# Shaping a nanobody against a DUF5606 protein

The target is a bacterial DUF5606 domain-containing protein. Its binding site combines largely hydrophobic strands, loops of mixed polarity and a helical face.

Target sequence: MEFNKIIAVTGKPGLFEILSQTKTGVIVKSIVDGKRFPITATHNVSLLENIAIYTYEEEVPLAKIFKNIADKEDNKEAISHKESAAKLTEYFSEILPDFDEERVYASNIKKVIQWYNTLAKANFDFNTLAVEAVTAEEEE

Starting nanobody: QLQLVESGGGLVQAGGSMRLSCAASRNISRLIMGWHRQAPGKQRELVAKIMREFPTYADSVKGRFTISRDNTKNTVYLQMNSLKVEDTAVYYCAATTQVHWETYWGQGTQVTVSS

Modelled complex:
Amino acid sequence: MEFNKIIAVTGKPGLFEILSQTKTGVIVKSIVDGKRFPITATHNVSLLENIAIYTYEEEVPLAKIFKNIADKEDNKEAISHKESAAKLTEYFSEILPDFDEERVYASNIKKVIQWYNTLAKANFDFNTLAVEAVTAEEEE
Amino acid sequence: QLQLVESGGGLVQAGGSMRLSCAASRNISRLIMGWHRQAPGKQRELVAKIMREFPTYADSVKGRFTISRDNTKNTVYLQMNSLKVEDTAVYYCAATTQVHWETYWGQGTQVTVSS
Repeated sequence: MEFNKIIAVTGKPGLFEILSQTKTGVIVKSIVDGKRFPITATHNVSLLENIAIYTYEEEVPLAKIFKNIADKEDNKEAISHKESAAKLTEYFSEILPDFDEERVYASNIKKVIQWYNTLAKANFDFNTLAVEAVTAEEEE
Repeated sequence: QLQLVESGGGLVQAGGSMRLSCAASRNISRLIMGWHRQAPGKQRELVAKIMREFPTYADSVKGRFTISRDNTKNTVYLQMNSLKVEDTAVYYCAATTQVHWETYWGQGTQVTVSS
């Protein structure tokens, strides 16, 4: 399972792996239940490798956040996403101390933790994550 | 602020081809890029979008249009083949962030297909 093939689909729980490309879209498989379906133009999808979380100084790629959680949790599941917003936010402050509290909502934090746990349950190897080592300034 | 500038529109005969370009003012590699169109008196509709290298298309353009991107040039393209009169519209480039789902729009370029 490659991180660069993992997507989230708005309105559908869980995470999905891109299996193949068709002429008009992609076929994906649910990481949770293994069911396959086509992604079409009407679906709103997010490619996890392209997600970043705001901090007061820079945007931090989700891959780095997942690596930080995995390092803290020894590659095991984090706290449950069903914990209170206060507890989830406190946990996230340990992972990303300078996250932008005006732009990052509790619901975003809940999703990040839920996605991490979904991948951990699927035995994703977080040591394979490529993370950016420099600030975003050099990419402008 | 992300700015998008479309180009390449104009008049074309039915059955012909046209290529639209969209230049972005910033890096687009992490963005979902897309093309929408709005015909006179109709609502704006999605034509195509591309997530990294994975395109999706509206049913009305499948097999005729191709979306592509060149991240090194911060540019997105729409190759339109086998054009029909019903493809006549203003075509808008769109860029969507994946954390907050903010969408940035270009000002549009007119495509007119004559019979």

Numbering runs sequentially along each chain, without an antibody scheme. All structures are computer models, and the binding effects are predicted from them, not measured.

## Trial 1: p.Lys49Leu

Binder Lys49, in CDR2, hydrogen-bonds to the backbone of target Ala41 and His43. What happens with leucine here?

Predicted binding is weaker, and the variant cannot be placed reliably on the target. Leucine's side chain cannot donate hydrogen bonds, which probably explains the loss.

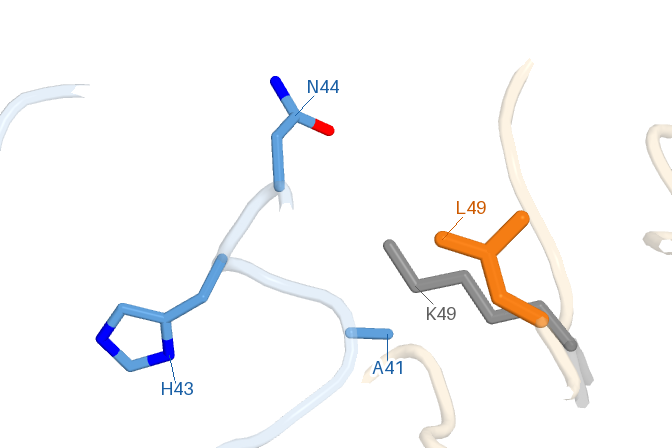
The p.Lys49Leu site, with the old side chain gray, the new one orange, and target Ala41, His43 and Asn44 blue. Only one of the repeated predictions is pictured each time, with dashes for its possible hydrogen bonds; the text follows the consensus of the predictions, so the two can differ.

## Trial 2: p.Arg26Trp

In CDR1, binder Arg26 forms a salt bridge with target Glu140. How does tryptophan compare?

The replacement is predicted to be tolerated, without advantage. Trp26 finds no stable partner, while binder Arg30 gains a salt bridge to target Glu59, perhaps compensating.

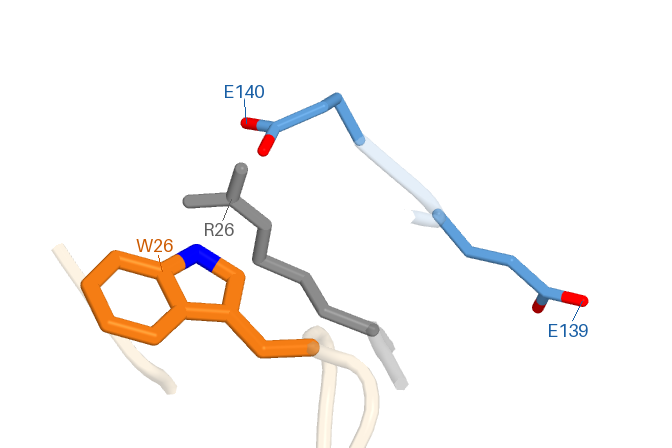
The p.Arg26Trp site with target Glu139 and Glu140.

## Trial 3: p.Thr56Ala

Binder Thr56, in CDR2, rests against target Thr40 and Ala41. What does trimming it to alanine do?

The modelled interaction stays about the same. Ala56 retains only the Ala41 contact, suggesting that threonine's extra atoms contribute little.

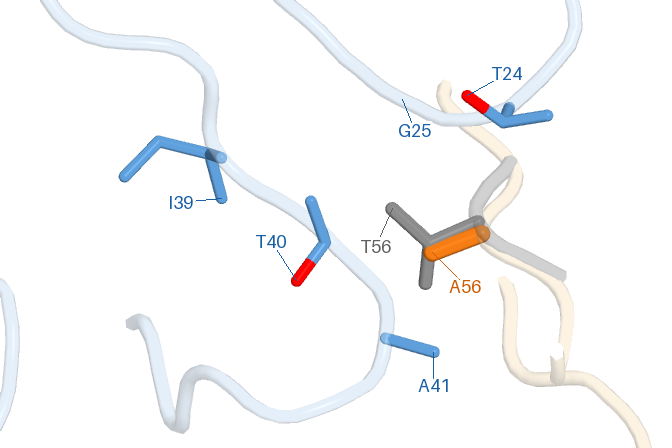
The p.Thr56Ala site with target Ile39, Thr40 and Ala41.

## Trial 4: p.Arg52Lys, p.Tyr57Trp and p.Gln98Tyr

In the binder's CDR2, Arg52 contacts target Asn4 and Leu47 and pairs with Glu49, while Tyr57 shares a backbone hydrogen bond with target Thr24. In CDR3, Gln98 touches target Ser46 and hydrogen-bonds to the Leu47 backbone. What if all three change?

A large predicted loss follows, leaving the starting nanobody as the best design so far. With no dependable model of the complex, the contacts cannot tell us which replacement is responsible.

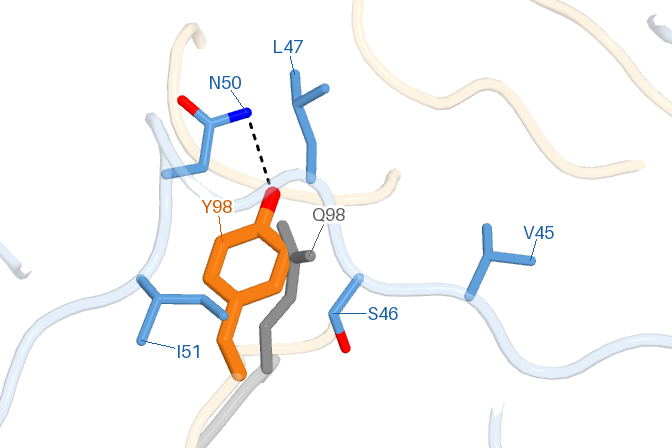
The p.Gln98Tyr site with target Ser46, Leu47 and Asn50.

## Trial 5: p.Thr56Phe

Return to binder Thr56, beside target Thr40 and Ala41. How does phenylalanine fare here?

The modelled interaction gets much stronger, making this the best design so far. Phe56 keeps both contacts and adds target Gly25, Val26, Ile39 and Val45. Its ring probably fills a hydrophobic hollow beyond the reach of threonine or alanine.

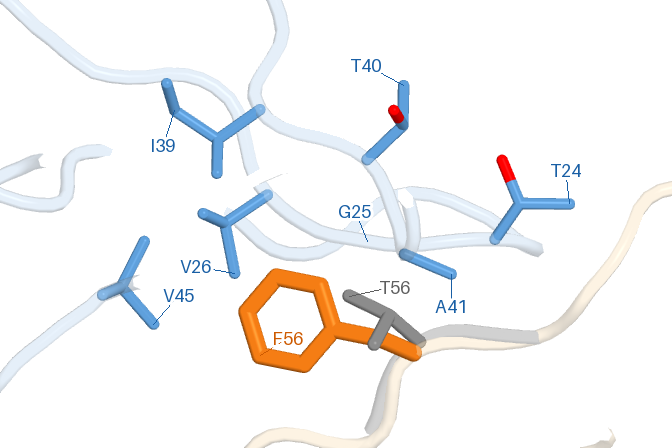
The p.Thr56Phe site with target Val26, Ile39, Ala41 and Val45.

## Trial 6: p.Arg52Thr, p.Phe54Asn and p.Phe56Tyr

Binder Arg52 pairs with target Glu49, binder Phe54 lies against target Ile18, Gln21 and Val26, and the retained Phe56 contacts the neighbouring patch. What do three replacements across this CDR2 stretch bring?

Predicted binding is far weaker, and no trustworthy placement emerges. Adding polar groups against hydrophobic surfaces may be costly, but the individual effects cannot be separated.

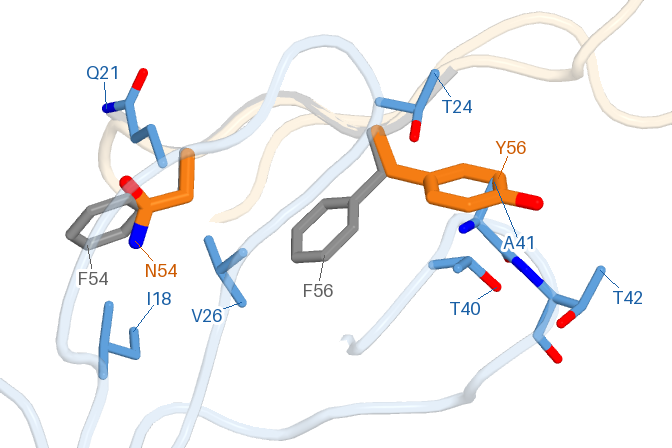
The p.Phe56Tyr and p.Phe54Asn replacements, laid onto the earlier design's pose, with target Ile18, Gln21, Val26 and Ala41.

## Trial 7: p.Arg26Glu

In the best design so far, binder Arg26 has no consistent target partner. Does reversing its charge matter?

Predicted binding hardly moves. Glu26 also lacks a partner, so charge here seems unimportant. Elsewhere, binder Met51 and Phe56 lose contact with target Ser46 and Val45, respectively.

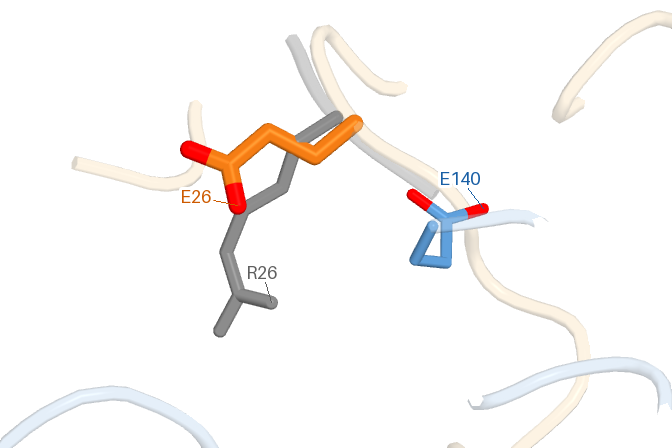
The p.Arg26Glu site with target Glu140.

## Trial 8: p.Trp101Ser

Binder Trp101, in CDR3, hydrogen-bonds to target Ser46. What follows when it shrinks to serine?

There is no clear predicted gain or loss. Ser101 makes no lasting contact and a few contacts elsewhere disappear, but a new hydrogen bond from binder Glu102 to target Tyr54 may offset this.

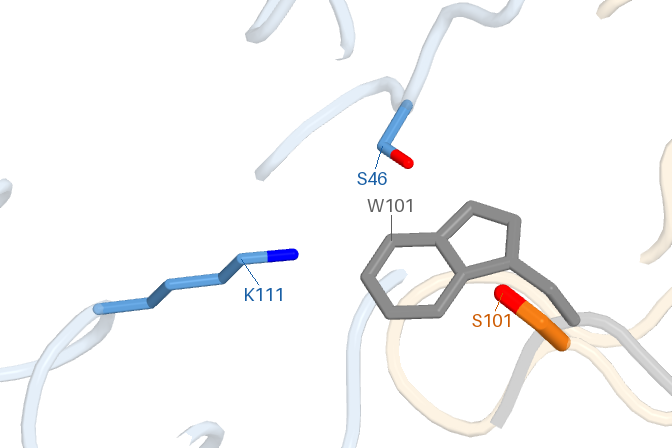
The p.Trp101Ser site with target Ser46 and Lys111.

## Trial 9: p.Tyr57Trp

Binder Tyr57 leans on target Thr24, and their backbones share a hydrogen bond. What does tryptophan do on its own?

It is predicted to be damaging. Trp57 touches target Lys23 and Thr24, but the backbone bond disappears, as does binder Phe56's contact with target Val45. The larger ring may push this segment out of alignment.

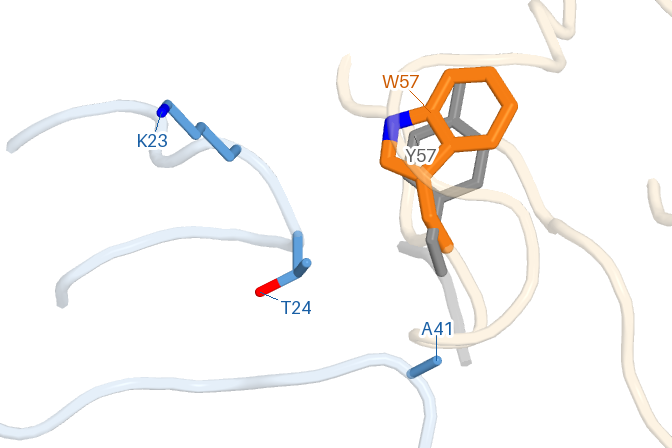
The p.Tyr57Trp site with target Lys23, Thr24 and Ala41.

## Trial 10: p.Val99Phe

Binder Val99, in CDR3, sits against target Ala52 and Tyr54. How does this surface respond to phenylalanine?

Predicted binding is stronger, and Phe99 joins Phe56 in the best design so far. The ring reaches target Ile51, Ile53, Asn108, Val112 and Trp115, probably burying more hydrophobic surface between loop and helix. Binder Gln98 and Glu102 also gain hydrogen bonds, while His100 loses its bond to target Arg103.

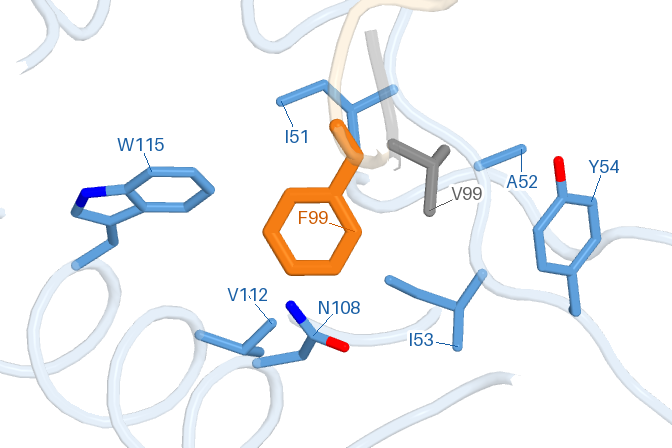
The p.Val99Phe site with target Ile51, Ile53, Val112 and Trp115.

## Trial 11: p.Phe56Gly

Binder Phe56 now touches target Gly25, Val26, Ile39, Thr40 and Ala41. What happens without its side chain?

The modelled interaction gets weaker. Gly56 only grazes Ala41, binder Leu46 loses that same partner, and binder Tyr57 and Lys62 lose interactions with target Thr24. The ring apparently steadies its neighbours as well as filling space.

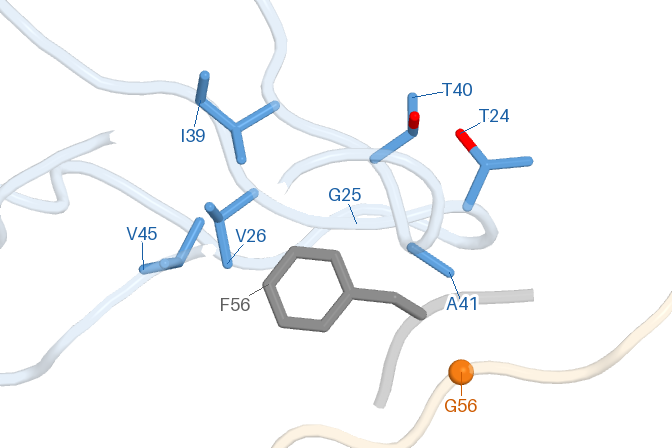
The p.Phe56Gly site with target Thr24, Val26, Ile39 and Ala41.

## Trial 12: p.Ser29Tyr

Binder Ser29, in CDR1, just brushes target Asn50. Does tyrosine's longer reach change anything?

Predicted binding remains similar. Tyr29 hydrogen-bonds to target Glu49, but binder Arg52 loses its packing there, so one interaction may simply replace another.

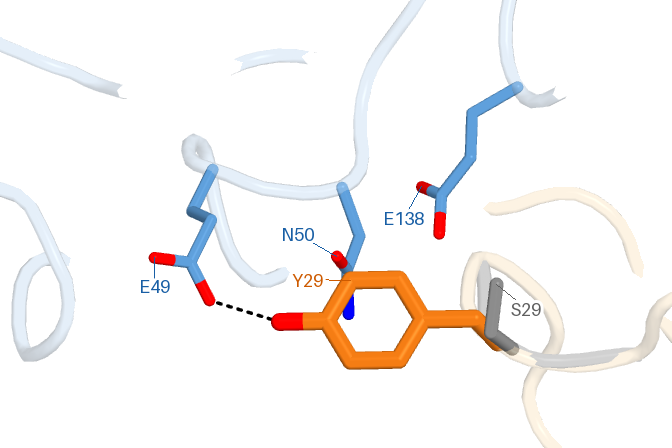
The p.Ser29Tyr site with target Glu49, Asn50 and Glu138.

## Trial 13: p.Glu53Thr

Binder Glu53, in CDR2, scarcely reaches target Gln21. What about a shorter, uncharged threonine?

The predicted effect is neutral. Thr53 is similarly peripheral, which probably explains the indifference, although binder Met51 picks up target Ile7.

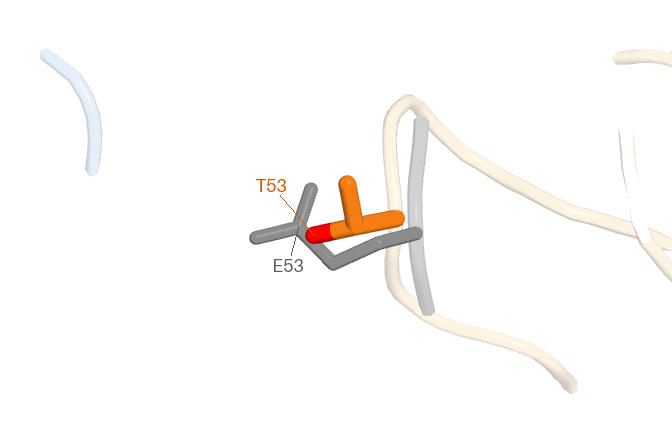
The p.Glu53Thr site, with no target residue close enough to draw.

## Trial 14: p.Arg30Trp

Binder Arg30, in CDR1, lies against target Asn50. What difference does a broad aromatic ring make?

The modelled interaction is about as strong, so arginine stays. Trp30 keeps the Asn50 contact, adds target Pro61 and hydrogen-bonds to target Glu137. The contacts alone do not explain why no predicted gain follows.

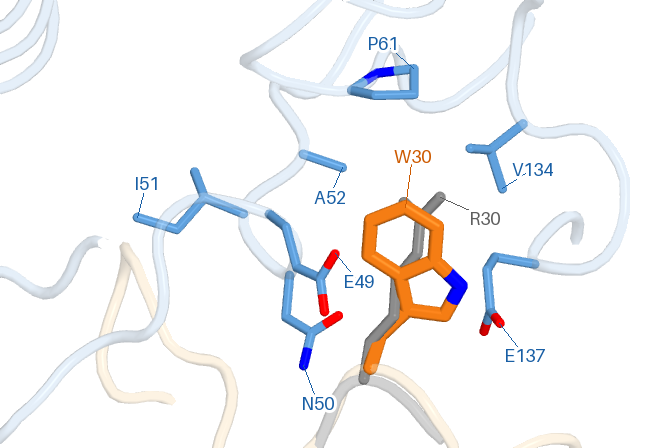
The p.Arg30Trp site with target Asn50, Pro61 and Glu137.

## Trial 15: p.Arg52Gly, p.Thr97Asn and p.His100Tyr

Binder Arg52 hydrogen-bonds to the target's Asn4 backbone, touches Leu47 and forms a salt bridge with Glu49. In CDR3, Thr97 has no regular partner and His100 rests on target Tyr54. How do these replacements add up?

The combination is predicted to be advantageous and is kept. Gly52 and Asn97 only skim the target, while Tyr100 contacts target Tyr54 and Asn108 and hydrogen-bonds to the Tyr54 backbone. Binder Arg30, Met51 and Phe54 also gain contacts. Tyrosine may fit more snugly, or glycine may let CDR2 settle, but no replacement can be credited alone.

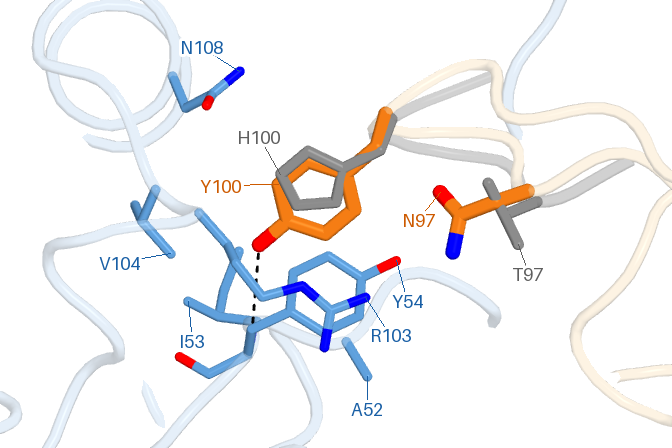
The p.His100Tyr and p.Thr97Asn sites with target Tyr54, Arg103 and Asn108.

## The resulting design

The best design overall carries p.Arg52Gly, p.Thr56Phe, p.Thr97Asn, p.Val99Phe and p.His100Tyr. Its interface is confidently modelled, with a large predicted gain over the start.

Final nanobody: QLQLVESGGGLVQAGGSMRLSCAASRNISRLIMGWHRQAPGKQRELVAKIMGEFPFYADSVKGRFTISRDNTKNTVYLQMNSLKVEDTAVYYCAATNQFYWETYWGQGTQVTVSS

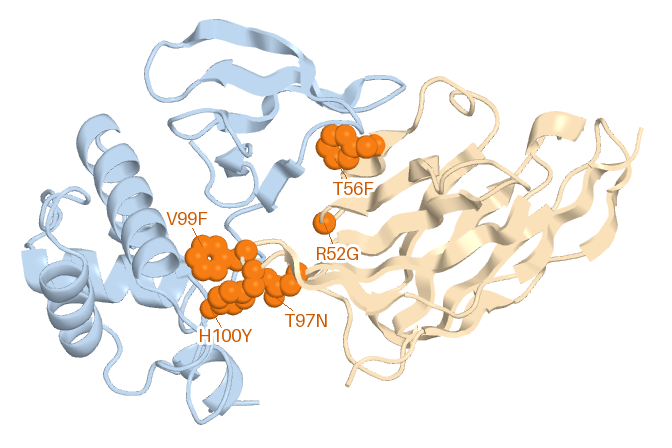
The final complex, with the target pale blue, the binder pale orange and the changed side chains as orange spheres.

## What does this target want from a binder?

The predictions favor aromatic, hydrophobic side chains at two anchors: binder Phe56 against target Val26, Ile39 and Val45, and binder Phe99 against target Ile51, Ile53, Val112 and Trp115. Binder Met51 and Phe54 extend the nonpolar contact, though neither is varied alone.

Around these anchors, the models favor hydrogen bonds to the target's backbone, made by binder Lys49, Tyr57, Gln98 and Tyr100. The evidence is most direct for keeping Lys49 and Tyr57, while Tyr100 is supported only together with Gly52 and Asn97.

Binder positions 26, 29, 30, 53 and 101 tolerate the replacements tried without predicted benefit. The predictions argue against leucine at 49, tryptophan at 57 and small side chains at 56, and, more tentatively, against making 54 and 56 more polar.